# A nanobody against an eL8/eL30/eS12/Gadd45 domain protein

The target is a ribosomal protein eL8/eL30/eS12/Gadd45 domain-containing protein from a Latescibacteria bacterium.

Target sequence: MGKVEEYLGLAAKAGKVAAGRTAVEKALWRGRGYLVLLTRECGRDVQRRFRGLAERFGVPVAPVDGDLGRAIGMPGKVVAVLTDPNLARQVLLNIDKDRLERAIPLATPD

Starting nanobody, numbered sequentially along the chain: QVQLQESGGGLVQAGGSLRLSCAASGRTSSLTAMGWFRQAPGKEREFVATIILRIGLTYYTDSVKGRFTISRDNAKNTVYLQMNSLKPDDTAVYYCAATTLASIELKEEIDYNYWGQGTQVTVSS

Here is the predicted structure of the unmutated complex.
Amino acid sequence: MGKVEEYLGLAAKAGKVAAGRTAVEKALWRGRGYLVLLTRECGRDVQRRFRGLAERFGVPVAPVDGDLGRAIGMPGKVVAVLTDPNLARQVLLNIDKDRLERAIPLATPD
Amino acid sequence: QVQLQESGGGLVQAGGSLRLSCAASGRTSSLTAMGWFRQAPGKEREFVATIILRIGLTYYTDSVKGRFTISRDNAKNTVYLQMNSLKPDDTAVYYCAATTLASIELKEEIDYNYWGQGTQVTVSS
């Protein structure tokens, strides 16, 4: 399990994750959202809705390649929001590290 | 609906420092990030640094890491670029940029929908 999933599990244990469409909407409208997470499994309507809502409140959105629901202990959830800015920062940092590590080959191409 | 005003540019000797400021006004509550791009003569505008306003996470292009620091004052809707150890290669017009995009990949010109007029930074050798 990668660092992203570890921080998500920690956030869930600390009560700093709102998951599912209704809970995420409530958190954003109440000003509690810091990072919205969407899975590849969510449909285009869910993507458009939550990207639009996040943009309304200036909240970044990050894709999750793994099983978001499993990582937070809520199977089947395809959308979540982190409600703690420090945990949001750590999750986003590790999403970036994972992308950089995948993009840099072990041998330099010529 | 968002206006950006840069300040702090000027002429400085190599090794010196400058601090750029960018104040955002208008409908700023939906801004997700603010940052800086620069354009040297004869070159395309390039990414320098950005900060995700709500969580304070910063990104830098490699050539400025360790020398430049982006910071924010969300109460003033202002970001700063502290530029230390300046080199002649840092000479450029520096543009403040802002976006409402919820993406985390905010290092390209196309990612930003608001732009300032630019401020000249000249580093003499």
């Amino acid at each position: 399990m990668g660092k992203v999933e570890e921080y998500l599990g920690l956030a869930a244990k600390a009560g700093k994750v709102a998951a599912g469409r209704t809970a995420v909407e409530k958190a954003l409208w109440r000003g509690r959202g810091y990072l919205v997470l969407l899975t590849r499994e969510c449909g285009r309507d869910v993507q458009r809705r939550f990207r639009g809502l996040a943009e309304r409140f200036g909240v970044p959105v990050a894709p999750v390649d793994g099983d978001l629901g499993r990582a937070i202990g809520m199977p089947g959830k395809v959308v979540a929001v982190l409600t703690d800015p420090n945990l949001a920062r750590q999750v986003l940092l590790n999403i970036d590290k994972d992308r950089l590590e995948r993009a840099i080959p072990l041998a330099t191409p010529d | 609906q968002v206006q950006l005003q840069e300040s702090g540019g000027g002429l400085v000797q190599a090794g010196g420092s400058l601090r750029l400021s960018c104040a955002a006004s208008g409908r700023t509550s939906s801004l997700t990030a603010m940052g800086w791009f620069r354009q040297a003569p004869g070159k395309e505008r390039e990414f320098v640094a950005t900060i995700i306003l709500r969580i304070g996470l910063t990104y830098y292009t490699d050539s400025v890491k360790g020398r430049f620091t982006i910071s924010r004052d969300n109460a003033k809707n202002t970001v700063y670029l502290q530029m230390n150890s300046l080199k002649p290669d840092d000479t450029a017009v520096y543009y403040c940029a802002a976006t409402t995009l919820a993406s985390i990949e905010l290092k390209e010109e196309i990612d930003y929908n608001y732009w300032g007029q630019g401020t000249q930074v000249t580093v003499s050798s």

All structures here are computer models, and every effect on binding is predicted from them rather than measured.

## The CDR1 and CDR2 contacts

The starting nanobody is the first baseline, and its Thr32, in CDR1, rests against the target's Gly58. Does predicted binding rise after changing threonine 32 to glutamine?

No, it falls, and the baseline stays. Gln32 hydrogen-bonds to the backbone of the target's Val59 and touches Pro60, but the binder's Ala102 loses its backbone pairing with the target's Val61. The longer side chain may win its bond by nudging the other loops out of place.

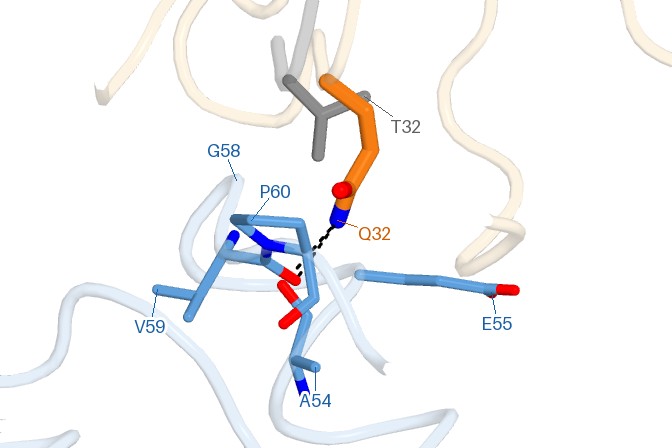
Threonine 32 to glutamine near the target's Gly58, Val59 and Pro60, with the old side chain gray, the new one orange and target residues blue. Here and below, any dashes link polar atoms that lie close in one sampled model; the discussion ignores those that don't recur across predictions.

The binder's Ile55, in CDR2, lies against the target's Tyr34 and Ala88, and its backbone hydrogen-bonds to Arg89. With isoleucine 55 changed to aspartate, is modelled binding tightened or loosened?

Loosened greatly, by the look of it, so the change is dropped. The model finds no reliable placement for this variant. A carboxylate is costly to take out of water and probably cannot replace a hydrophobic side chain here.

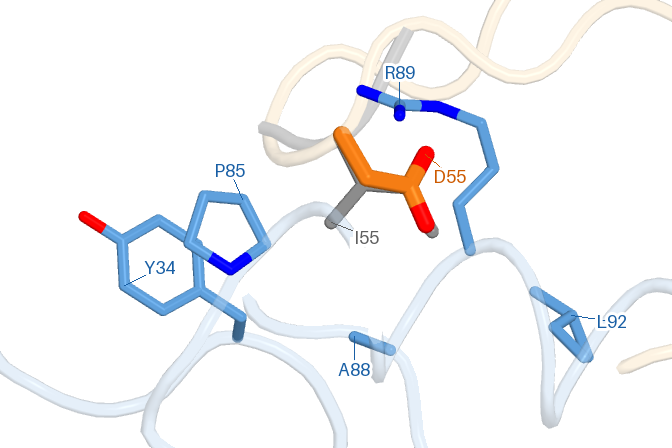
Isoleucine 55 to aspartate, overlaid on the baseline's pose, with the target's Tyr34, Ala88 and Arg89.

Next door, the binder's Arg54 hydrogen-bonds to the backbone of the target's Gly31 and Gly33 and leans on Tyr34 and Val59. True or false: changing arginine 54 to serine gives weaker predicted binding than the baseline?

True, it is far weaker, and arginine stays. No convincing complex emerges. Serine is uncharged and presumably too short to reach the target's loop or cover Tyr34.

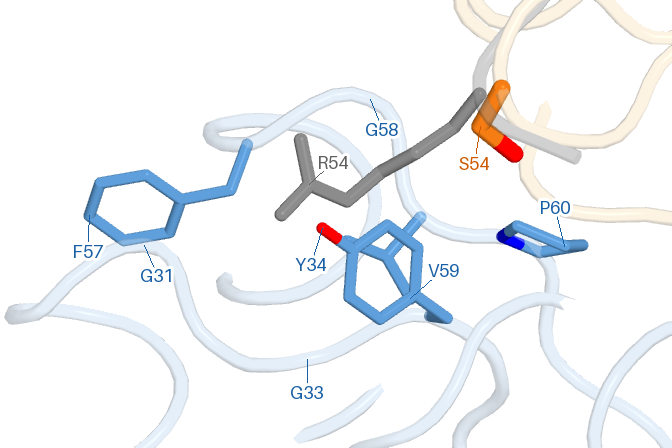
Arginine 54 to serine, with the target's Gly31, Gly33, Tyr34 and Val59.

## CDR3 and the patch around the target's Tyr34

The binder's Leu101, in CDR3, only grazes the target's Glu55. Does computed binding rise after changing leucine 101 to lysine?

Yes, it rises, and this variant becomes the baseline. Lys101 also hardly meets Glu55, while the binder's Thr32 gains contact with the target's Pro60. The contacts explain little, but a positive charge may suit this position near an acidic residue better than a hydrophobic group does.

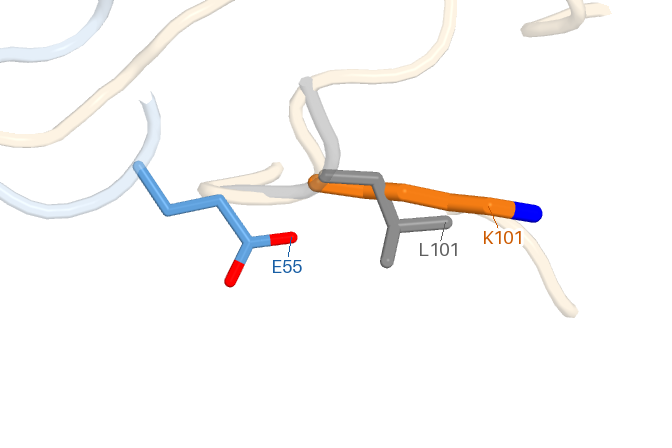
Leucine 101 to lysine beside the target's Glu55.

Further along CDR3, the binder's Ile104 touches the target's Ala62 and Leu92. With isoleucine 104 changed to threonine, is predicted binding tightened or loosened?

Tightened, by the look of it, and the next step builds on this change. Thr104 keeps Leu92 but lets go of Ala62, and the binder's framework Arg72 now sits near the target's like-charged Arg89. Neither shift explains a gain. Possibly a smaller, more polar residue is more comfortable near the target's charged Asp96 and Arg99.

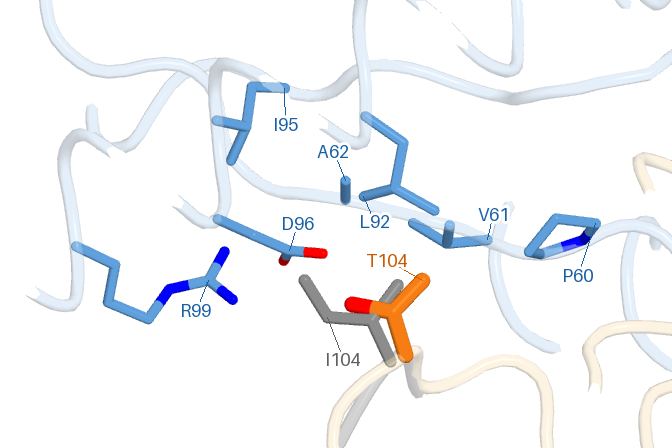
Isoleucine 104 to threonine, with the target's Ala62, Leu92, Asp96 and Arg99.

The binder's Arg54 still bonds to the backbone of the target's Gly31 and Gly33 and lies along Tyr34 and Val59. True or false: changing arginine 54 to phenylalanine weakens modelled binding?

True, it weakens greatly, and the baseline stands. The variant has no trustworthy bound arrangement. Since both serine and a large ring fare badly, bulk alone seems insufficient, and the site probably wants flexible reach or positive charge.

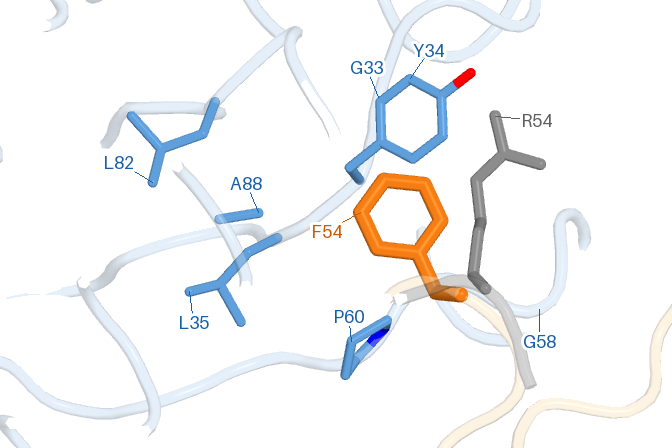
Arginine 54 to phenylalanine, overlaid on the baseline's pose, with the target's Gly33, Tyr34 and Pro60.

The binder's new Thr104 touches the target's Leu92. Does predicted binding rise after changing threonine 104 to aspartate?

No, it stays about level, so threonine is kept. Asp104 touches the target's Ala62 and Leu92, pairs backbones with Val61 and forms a salt bridge with Arg99, while the binder's Ala102 shifts toward the target's Arg51 and Ala54. However, Asp104 also approaches the target's negative Asp96, so attraction and repulsion may cancel.

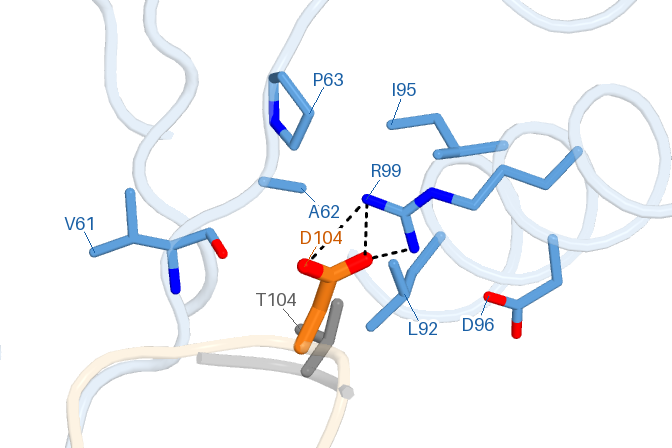
Threonine 104 to aspartate, with the target's Val61, Leu92, Asp96 and Arg99.

## CDR2 between the target's loop and helix

The binder's Leu57 sits on a target helix, against Arg89, Leu92 and Leu93. With leucine 57 changed to valine, is computed binding tightened or loosened?

Tightened, it appears, and this becomes the baseline. Val57 touches the same residues. In CDR3, the binder's Ala102 trades its backbone pairing with the target's Val61 for a hydrogen bond to Arg51 and contact with Ala54. That shift brought no gain with Asp104, so the benefit may instead come from valine covering the helix more compactly.

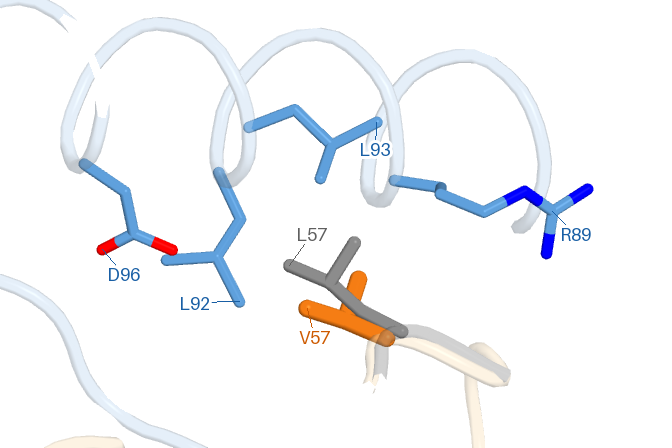
Leucine 57 to valine, with the target's Arg89, Leu92 and Leu93.

The binder's Arg54 continues to span the target's Tyr34 and Val59 and bond to the Gly31 and Gly33 backbone. True or false: changing arginine 54 to lysine lowers predicted binding?

False; it is roughly equal, and the baseline keeps arginine. Lys54 lacks those hydrogen bonds but lies against the target's Tyr34, Gly58 and Val59. Set beside serine and phenylalanine, this suggests that a long, flexible, positive side chain matters more than the particular bonds arginine makes.

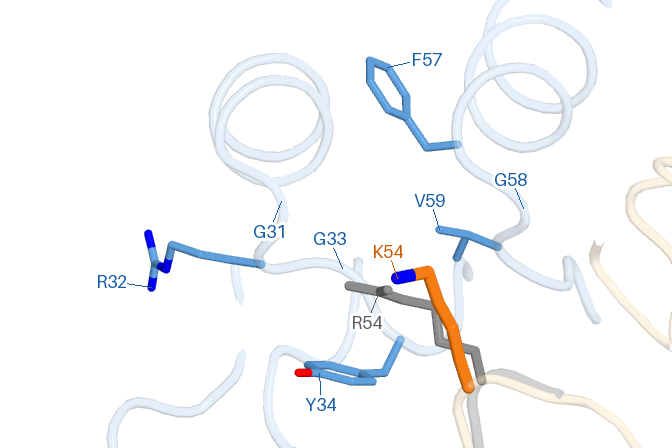
Arginine 54 to lysine, with the target's Gly31, Gly33, Tyr34, Gly58 and Val59.

The binder's Tyr59 presses against the target's Asp96 and hydrogen-bonds to it. Does modelled binding rise after changing tyrosine 59 to tryptophan?

No, it falls, and tyrosine stays. Trp59 still bonds to Asp96 and adds contact with the target's Leu92, but the binder's Ala102 loses its bond to the target's Arg51 and returns to pairing with Val61. The wider ring may slightly alter how the nanobody sits, so extra contact need not mean a better fit.

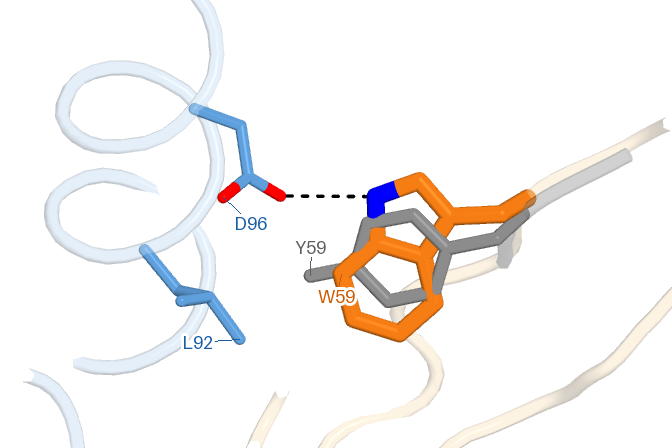
Tyrosine 59 to tryptophan, with the target's Leu92 and Asp96.

The binder's Gly56 only brushes the target's Arg89. With glycine 56 changed to glutamate, is predicted binding tightened or loosened?

Seemingly neither, and the change is not kept. Glu56 stays at the fringe of Arg89 and forms no salt bridge. Opposite charges probably add little when their side chains remain loosely placed in water.

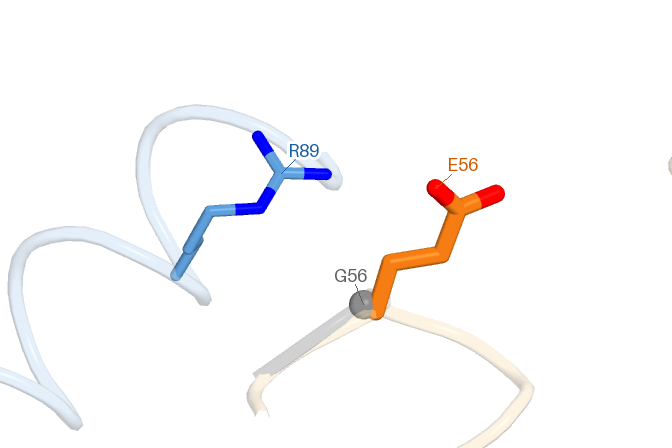
Glycine 56 to glutamate beside the target's Arg89.

In this baseline, the binder's Ile55 nestles among the target's Tyr34, Ala88 and Leu92, with its backbone bonded to Arg89. True or false: changing isoleucine 55 to methionine weakens computed binding?

True, it weakens, so isoleucine remains. Met55 keeps the backbone bond and the contacts with Ala88 and Leu92, but touches the target's Leu35 in place of Tyr34. Hydrophobicity alone seems not to be enough, as the unbranched, flexible chain probably fills this hollow less well.

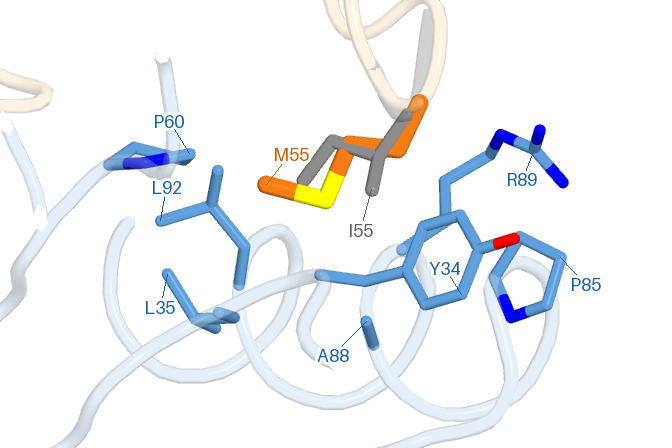
Isoleucine 55 to methionine, with the target's Tyr34, Leu35, Ala88 and Leu92.

Along the same helix, the binder's Tyr59 still touches and hydrogen-bonds to the target's Asp96. Does predicted binding rise after changing tyrosine 59 to valine?

No, it falls sharply, and the baseline holds. Val59 makes no lasting contact with the target, and the binder's Thr32 and Ala102 both shift their contacts. Tryptophan, which keeps the Asp96 bond, costs less, so reaching that carboxylate with a hydrogen-bond donor appears important.

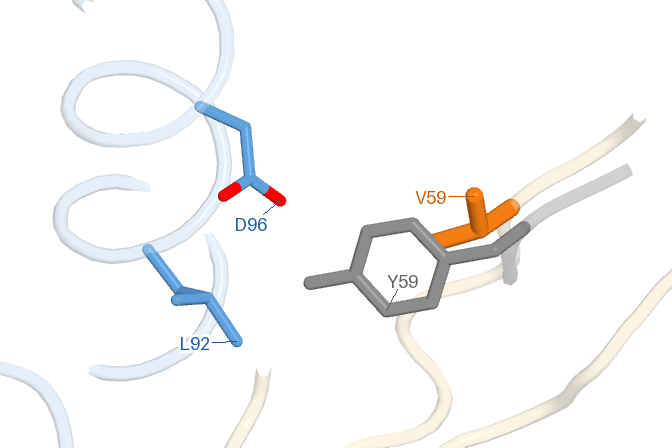
Tyrosine 59 to valine, with the target's Leu92 and Asp96.

The binder's Ile55 remains in the hollow formed by the target's Tyr34, Ala88 and Leu92. With isoleucine 55 changed to tyrosine, is modelled binding tightened or loosened?

Loosened greatly, by the look of it, and the variant is set aside. The model cannot place it on the target with confidence. The ring is probably too large for a site where aspartate and methionine also fall short of isoleucine.

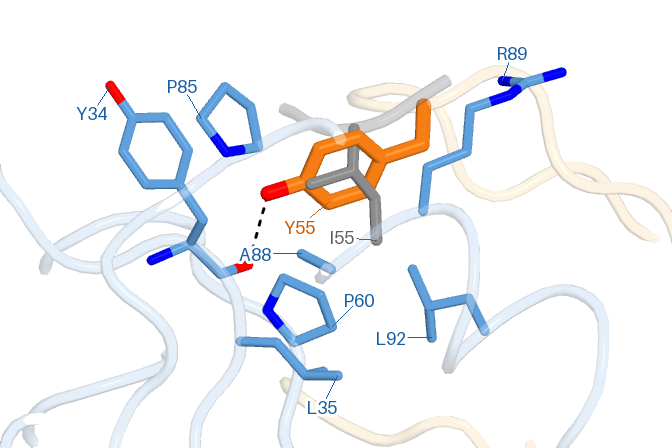
Isoleucine 55 to tyrosine, overlaid on the baseline's pose, with the target's Tyr34, Ala88, Arg89 and Leu92.

## The CDR3 and CDR1 surfaces

The binder's Glu105, in CDR3, forms a salt bridge with the target's Arg99. True or false: changing glutamate 105 to aspartate lowers predicted binding?

False; it is roughly equal, and glutamate stays. The shorter Asp105 has no persistent contact with the target. The salt bridge therefore seems to contribute little, perhaps because water competes for both charges.

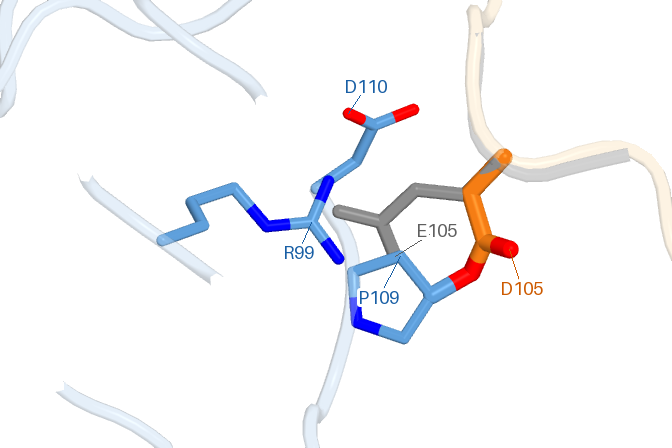
Glutamate 105 to aspartate near the target's Arg99.

In CDR1, the binder's Thr32 now rests on the target's Pro60. Does computed binding rise after changing threonine 32 to isoleucine?

No, it stays flat, leaving the baseline as it is. Ile32 spreads across the target's Gly58, Val59 and Pro60 with no evident benefit. Threonine's hydroxyl appears dispensable, and isoleucine shares the branching close to the backbone that glutamine lacks.

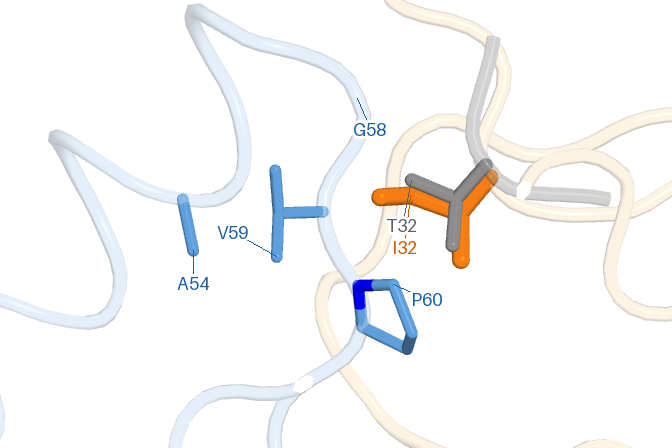
Threonine 32 to isoleucine, with the target's Gly58, Val59 and Pro60.

The binder's Ala102 is tucked against the target's Arg51, Ala54, Glu55 and Val61, with its backbone hydrogen-bonded to Arg51. With alanine 102 changed to methionine, is predicted binding tightened or loosened?

Loosened greatly, it seems, so alanine is retained. The variant settles into no dependable complex. Alanine's methyl group probably fills the space already, and a longer chain would push CDR3 away from the target.

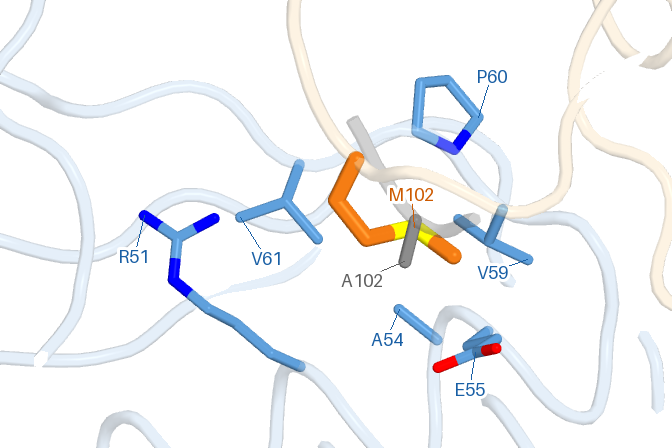
Alanine 102 to methionine, with the target's Arg51, Ala54, Glu55 and Val61.

The binder's Thr32 again starts out against the target's Pro60. True or false: changing threonine 32 to valine weakens modelled binding?

False; it is about the same, and the change is not adopted. Val32 touches the target's Gly58 and Pro60, and the binder's Ser30 gains a hydrogen bond to the backbone of the target's Arg56. As with isoleucine, a compact branched shape seems sufficient, whether polar or not.

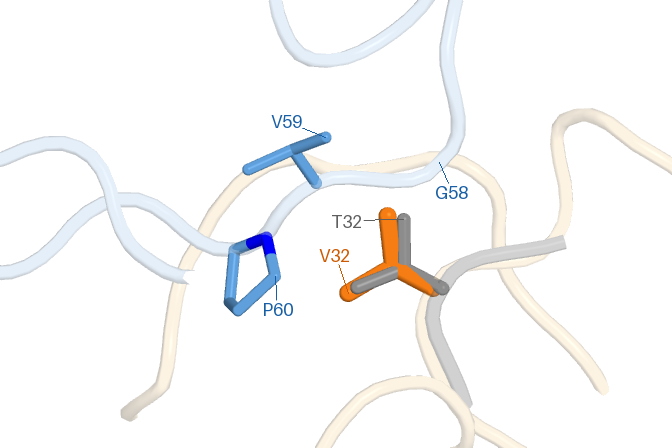
Threonine 32 to valine, with the target's Gly58, Val59 and Pro60.

The binder's Lys101 makes only glancing contact with the target's Glu55. Does predicted binding rise after changing lysine 101 to arginine?

No, it stays flat, and lysine is kept. Arg101 engages Glu55 just as faintly. This fits the idea that the position benefits from general charge or polarity, without needing a specific bond.

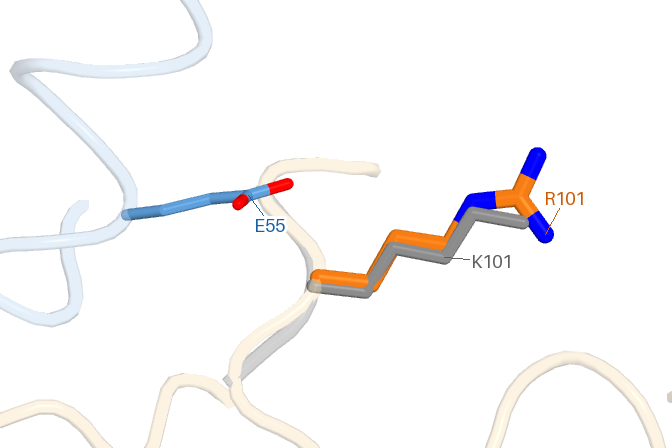
Lysine 101 to arginine beside the target's Glu55.

## The whole interface

The best design carries three changes: leucine 101 to lysine, isoleucine 104 to threonine and leucine 57 to valine. It is predicted to bind far better than the starting nanobody, and its interface is modelled with confidence.

Final nanobody: QVQLQESGGGLVQAGGSLRLSCAASGRTSSLTAMGWFRQAPGKEREFVATIILRIGVTYYTDSVKGRFTISRDNAKNTVYLQMNSLKPDDTAVYYCAATTKASTELKEEIDYNYWGQGTQVTVSS

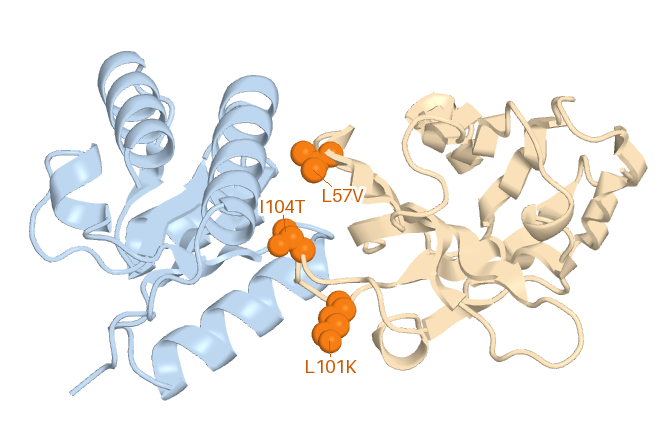
The final complex, with the target pale blue, the binder pale orange and the side chains that differ from the start as orange spheres.

The predictions favor an interface carried mainly by CDR2. Binder position 54 needs a long, positive side chain, arginine or lysine, across the target's Tyr34 and Val59. Position 55 does best with isoleucine among the target's Tyr34, Ala88 and Leu92. Position 57 prefers valine to leucine on the neighboring helix, and position 59 favors tyrosine bonded to the target's Asp96.

In CDR3, the models favor a small alanine at 102, a positive residue at 101 and a small polar residue at 104. Binder position 32 accepts threonine, valine or isoleucine, while an added acid at 56 or a shortened one at 105 makes little predicted difference.

The predictions argue most strongly against serine or phenylalanine at binder position 54, aspartate or tyrosine at 55, valine at 59 and methionine at 102. Glutamine at 32, methionine at 55 and tryptophan at 59 carry smaller costs. Overall, they favor side chains that fit the available space over larger ones that merely add contacts.